A nanobody against a CheY-like receiver domain

A binder at this site has to cover exposed hydrophobic side chains while accommodating the charged and polar groups beside them, which are costly to bury without a partner. The surface is mostly helical and belongs to a CheY or CheY-like receiver domain from Spirosoma. Every structure and every effect on binding described here comes from computation rather than experiment.

The target sequence: MDSLKTDQQTDTPYSPVHQHNFQKATLLVVEDQEDIWTLVHFSLKKFFPDVTLHRCANRKQVIGYLTNCLTNQTALPKLILQDLYLPQSAVGFGLLNDVRMLLGNQQQIPILVMSSSVAEADIRQAYQQGASFYIVKPQTMNRWLSLAQSLRQFWWEQGVLPLDSTGGSE

The starting nanobody: QVQLVESGGGLVQAGGSLRLSCAASGFTLKSANMAWYRQAPGKEREWVAAIFEPNDFIKYADSVKGRFTISRDNAKNTVYLQMNSLKPEDTAVYYCYVFLEEDYWGQGTQVTVSA

Numbering runs sequentially along each chain, without an antibody scheme. Initially the binder's Ala35, Trp47, Ala50 and Phe52 surround the target's Met101. CDR2 lies along the target helix bearing Ile63 and Thr67, and Phe99 of CDR3 rests on the target's Phe93, Gly94 and Asn97. Each variant is built from and compared with the reference, the best design so far.

The first variant, with tyrosine in place of Phe52, aspartate in place of Phe57, histidine in place of Phe99 and valine in place of Leu100, behaves in the model as a compromised binder. It has no reliable placement. All three phenylalanines had nonpolar contacts, two of them with the target's Leu102, so added polarity may be responsible, though no substitution is isolated.

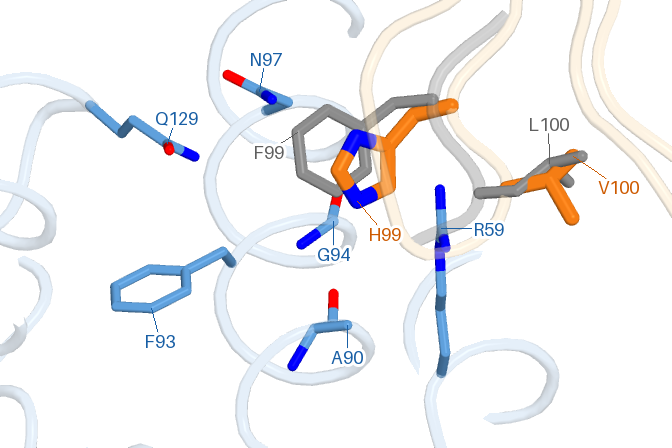
Histidine at 99 and valine at 100 on the earlier pose near target Arg59 and Phe93, with old side chains gray, new ones orange and target residues blue. These views use one predicted model apiece and draw its polar contacts as dashes; the text counts only contacts that most of the models share.

Should serine in place of Pro54, threonine in place of Tyr97, isoleucine in place of Phe99 and glutamate in place of Asp103 be adopted, the target is predicted to be held more weakly. The pose is again uncertain. Losing two aromatic rings and the proline that lay against the target's Lys60, Ile63 and Gly64 plausibly costs both surface and rigidity.

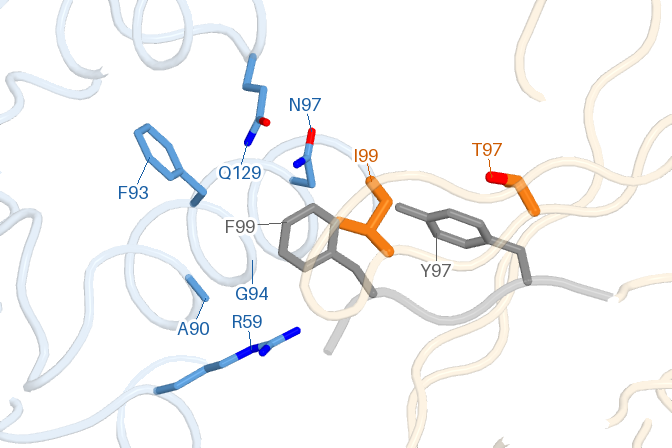
Isoleucine at 99 and threonine at 97, with target Phe93, Gly94 and Asn97.

With aspartate in place of Glu101 and methionine in place of Asp103, the nanobody is predicted to bind far tighter. Asp101 stays peripheral, but where Asp103 only grazed the target's Asn97, methionine lies across Phe93, Gly94 and Asn97. The binder's Tyr37 and Tyr97 gain hydrogen bonds to target Asn97 and Asp98 respectively, while a few other contacts lapse. An uncharged side chain probably suits this patch better, although the two substitutions cannot be separated. This becomes the reference.

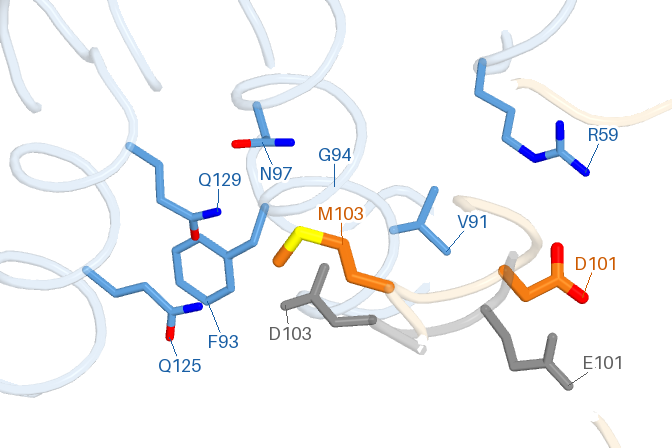
Methionine at 103 and aspartate at 101 near target Val91, Phe93, Gly94 and Asn97, with the old binder laid onto the new pose.

Under tyrosine in place of Phe57, predicted affinity goes up. The CDR2 ring keeps the same target neighbors, Thr67, Leu70 and Leu102, so its own contacts do not explain the gain. A small resettling may: the binder's Ser31 backbone now bonds to target Arg59 as the Leu100 backbone lets go, and its Asn55 bonds to the backbone of target Gly64. The tyrosine is carried forward.

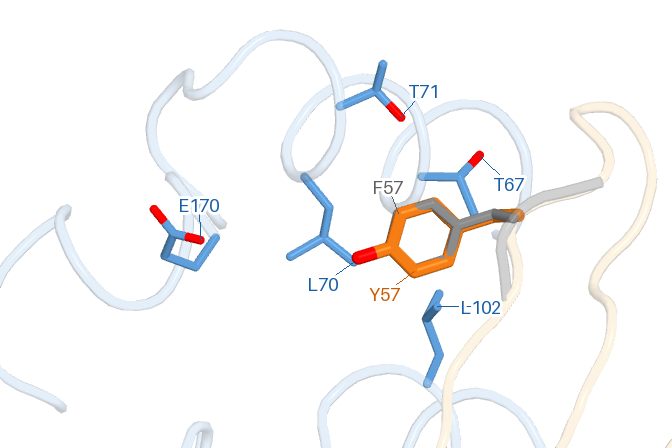
Tyrosine at 57, with target Thr67, Leu70, Thr71 and Leu102.

A variant with glycine in place of both Ala50 and Phe52, alanine in place of Leu100 and arginine in place of Glu102 is modelled as a severely compromised binder. No dependable pose emerges. The two CDR3 residues hardly reached the target, whereas Ala50 and Phe52 covered its Met101, so I suspect the glycines of stripping that cover and loosening CDR2.

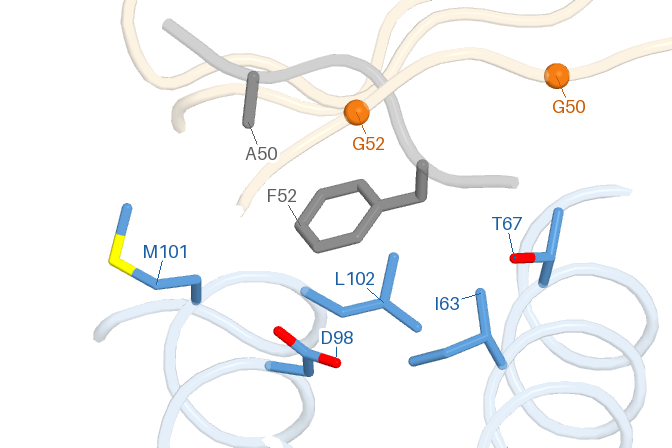
Glycines at 50 and 52, with target Ile63, Met101 and Leu102.

If we adopt aspartate in place of Ser31, Glu53 and Glu102, together with lysine in place of Leu100, the target is expected to be held more tightly. Asp31 keeps the backbone bond to target Arg59 and adds a salt bridge to Lys60. Asp53 pairs with both of these basic residues, where the longer glutamate only brushed Ile63. Asp102 settles against target Ala90, and Lys100 stays marginal. Charge complementarity is the likeliest explanation, and all four substitutions enter the reference.

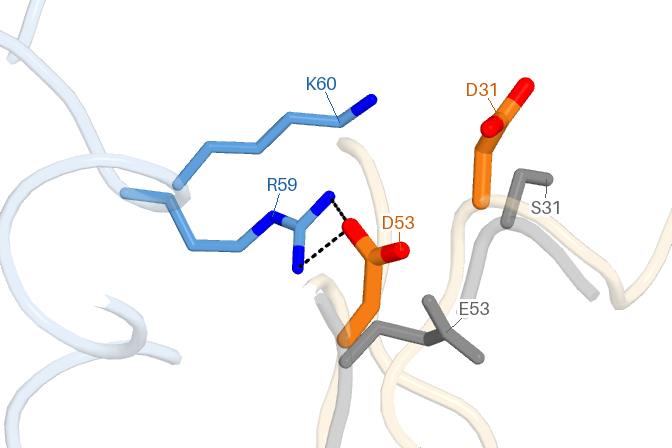
Aspartates at 31 and 53, with target Arg59 and Lys60.

With serine in place of Asp102 and phenylalanine in place of Met103, the nanobody is predicted to bind more loosely. Serine largely withdraws from the target's Ala90, and phenylalanine keeps Phe93 and Gly94 but misses Asn97. A rigid ring may follow this surface less well than methionine, or the serine may account for the loss.

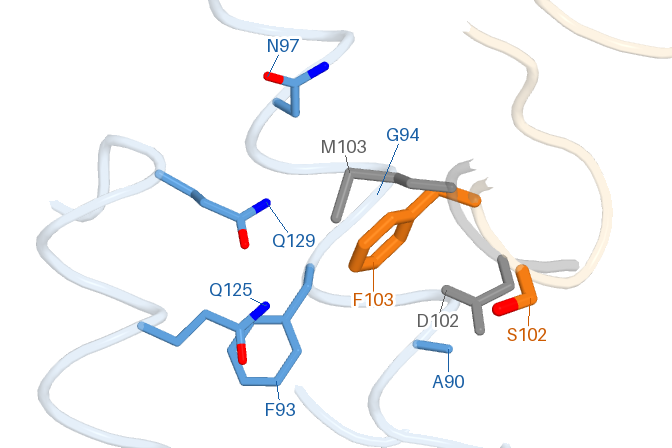
Phenylalanine at 103 and serine at 102, with target Ala90, Phe93, Gly94 and Asn97.

Under phenylalanine in place of Asn55, computed affinity holds about steady. Hydrogen bonds to the target's Thr67 and Asn68 give way to ring contact with Gly64 and Thr67, apparently an even trade. The reference keeps asparagine.

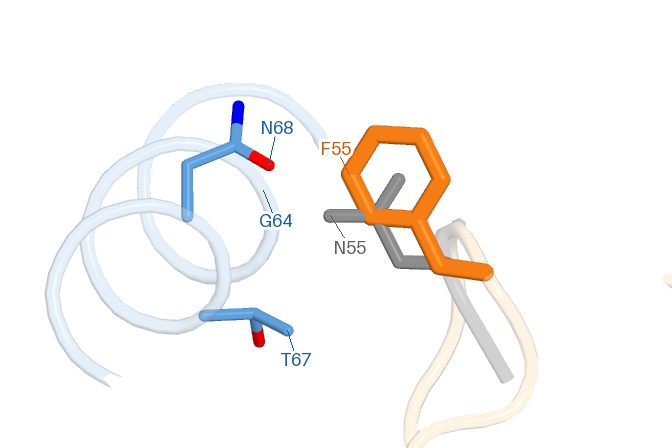
Phenylalanine at 55, with target Gly64, Thr67 and Asn68.

The variant with glutamine in place of Tyr97 behaves computationally as a much poorer binder. The tyrosine hydrogen-bonded to the target's Asn97 and Asp98 and leaned on the latter, while glutamine makes no lasting contact. The binder's Ala35, Tyr37 and Ala50 also lose target Met101, suggesting that this one ring helps seat the whole neighboring surface.

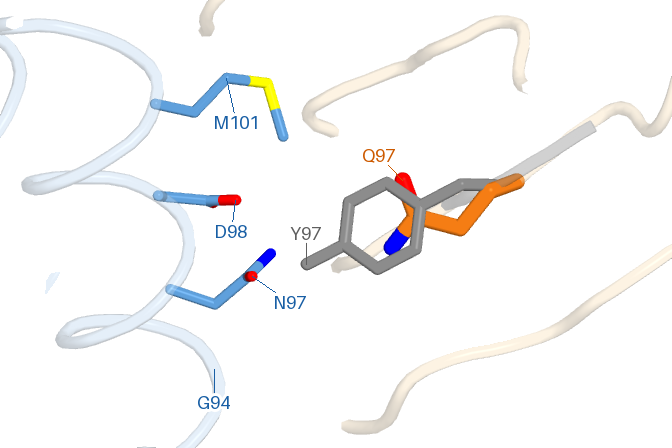
Glutamine at 97, with target Asn97, Asp98 and Met101.

Should glutamine in place of Tyr57 and glycine in place of Tyr97 be adopted, the predicted hold on the target is far weaker. The complex cannot be placed with confidence. One ring covered the target's Leu70 and Leu102, and the other engaged Asp98. Since replacing Tyr97 alone is already costly, this says little about position 57.

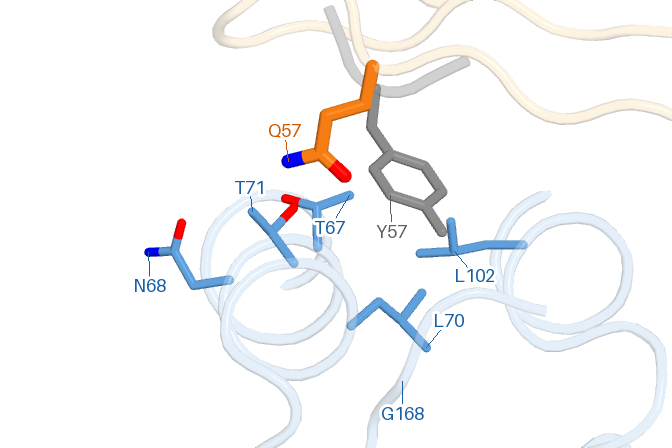
Glutamine at 57 on the earlier pose, with target Thr67, Leu70 and Leu102.

With leucine in place of Ala35 and aspartate in place of Phe52, the nanobody is expected to bind far more loosely. It takes a different pose, in which both positions leave the target's Met101: Leu35 meets Leu70 and Thr71, and Asp52 meets Thr71. Crowding by the leucine, or a charge facing hydrophobic residues, could each drive the shift.

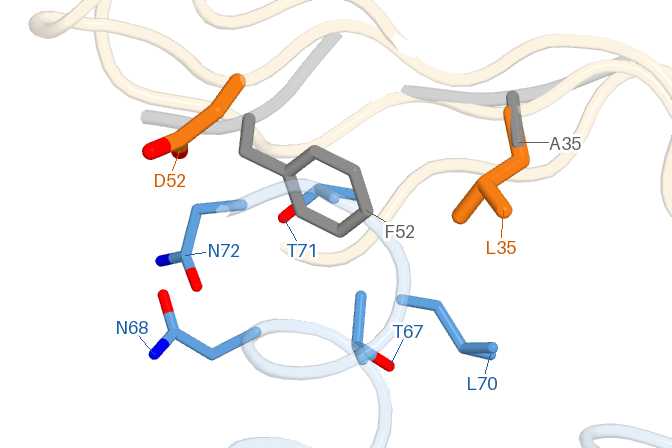
Aspartate at 52 and leucine at 35 near target Leu70 and Thr71, with the old binder laid onto the new pose.

Under tyrosine in place of Asp31 and threonine in place of Ala35, both in CDR1, predicted affinity falls sharply. Tyr31 gives up the links to target Arg59 and Lys60 and finds no steady substitute. Thr35 still meets target Met101, but the binder's Asn33 and Tyr37 lose hydrogen bonds, and new contacts from its Phe99 do not compensate. The missing charge or the branched threonine could be responsible.

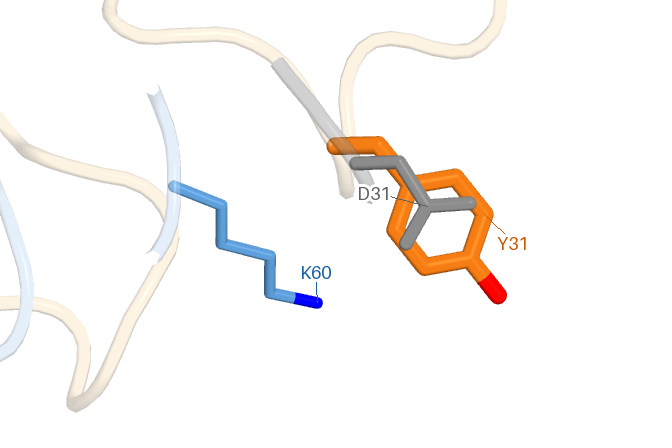
Tyrosine at 31, with target Lys60.

The variant with arginine in place of Phe99 is modelled as a badly compromised binder. Arginine forms a salt bridge with the target's Asp98 and a hydrogen bond to the Ala90 backbone, but abandons the ring's contacts with Arg59, Val91 and Leu95. The binder's Asn33 and Tyr37 lose hydrogen bonds too. The new ion pair seems a poor exchange for nonpolar coverage.

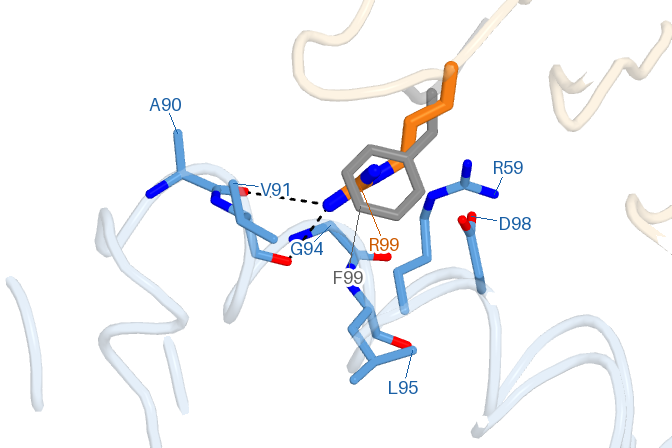
Arginine at 99, with target Ala90, Val91, Leu95 and Asp98.

Should glutamine in place of Met103 be adopted, the target is expected to be held about equally tightly. Glutamine keeps target Gly94, loses Phe93 and Asn97, and hydrogen-bonds to Gln129. The position therefore seems to accept a flexible, neutral side chain even when it is polar. Methionine stays in the reference.

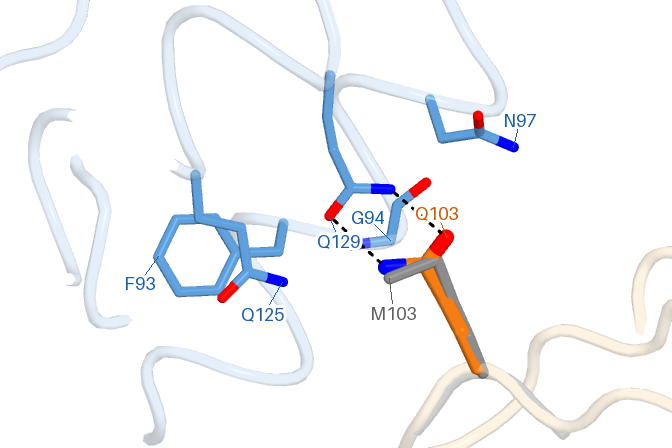
Glutamine at 103, with target Phe93, Gly94, Asn97 and Gln129.

With asparagine in place of Asp53 and arginine in place of Asn55, the nanobody is predicted to bind much as before. Asn53 replaces the salt bridges with a hydrogen bond to target Arg59, and Arg55 rests against target Asn68 without the former hydrogen bonds. Unless the effects cancel, the charge at 53 matters less than its contacts suggest. Neither substitution is kept.

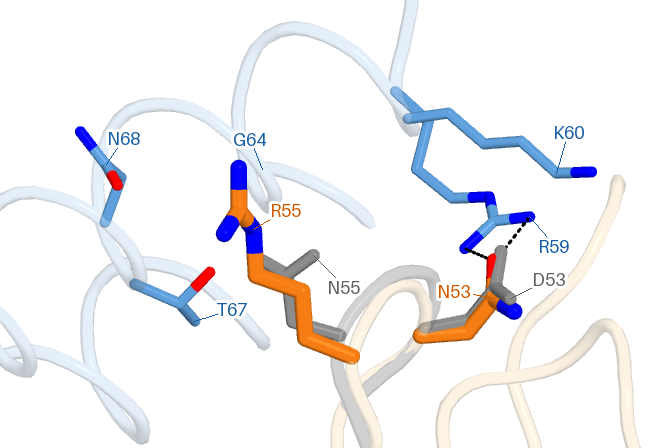
Asparagine at 53 and arginine at 55, with target Arg59, Lys60 and Asn68.

Under asparagine in place of Asp56 and arginine in place of Phe99, computed affinity drops steeply. Position 56 has no stable target contact either way. Arg99 now retains only target Gly94, and the binder's Ala35 loses target Met101. The arginine, damaging on its own, is the probable cause.

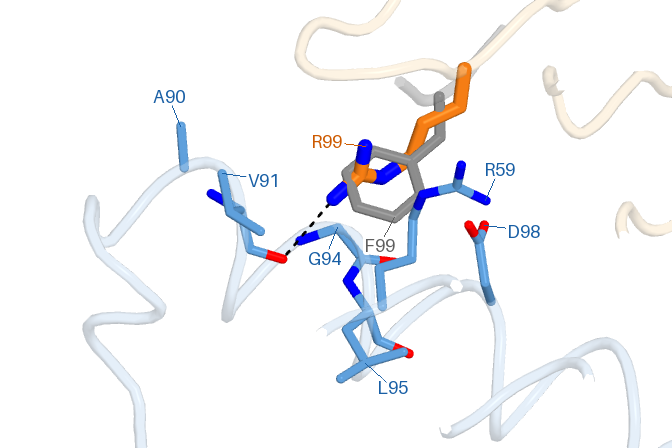
Arginine at 99, with target Arg59, Val91, Gly94 and Asp98.

The best design overall is the sixth variant, carrying Asp31, Asp53, Tyr57, Lys100, Asp101, Asp102 and Met103. It is predicted to bind far better than the starting nanobody, with a confidently modelled interface.

Its sequence: QVQLVESGGGLVQAGGSLRLSCAASGFTLKDANMAWYRQAPGKEREWVAAIFDPNDYIKYADSVKGRFTISRDNAKNTVYLQMNSLKPEDTAVYYCYVFKDDMYWGQGTQVTVSA

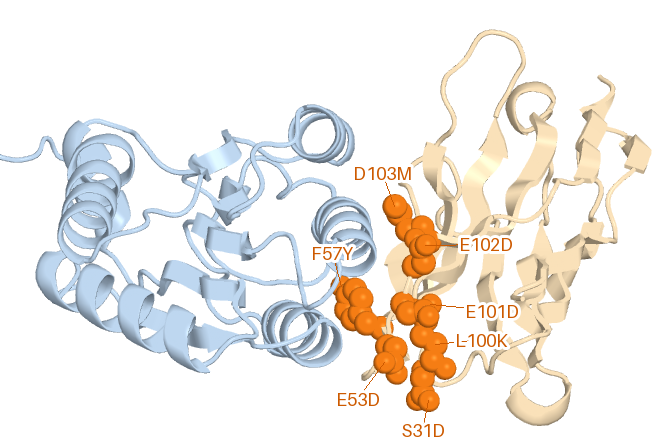
The final complex, with the target pale blue, the binder pale orange and side chains that differ from the start as orange spheres.

The predictions favor a binder that covers the target's Met101 and Leu102 with aromatic rings, Phe52 and Tyr57, alongside framework Tyr37 and Trp47 and small alanines at 35 and 50. The clearest single-residue evidence is for the binder's Tyr97, bonding to target Asn97 and Asp98, and its Phe99, covering target Val91, Gly94 and Leu95.

Around that core they favor aspartate at binder position 31, an acid or amide at 53 facing target Arg59 and Lys60, and a flexible, neutral side chain at 103, while position 55 is permissive. They argue against arginine at 99 and against giving up the ring at 97. More tentatively, since these came with other substitutions, they discourage enlarging Ala35 or putting glycine or a charge at 52.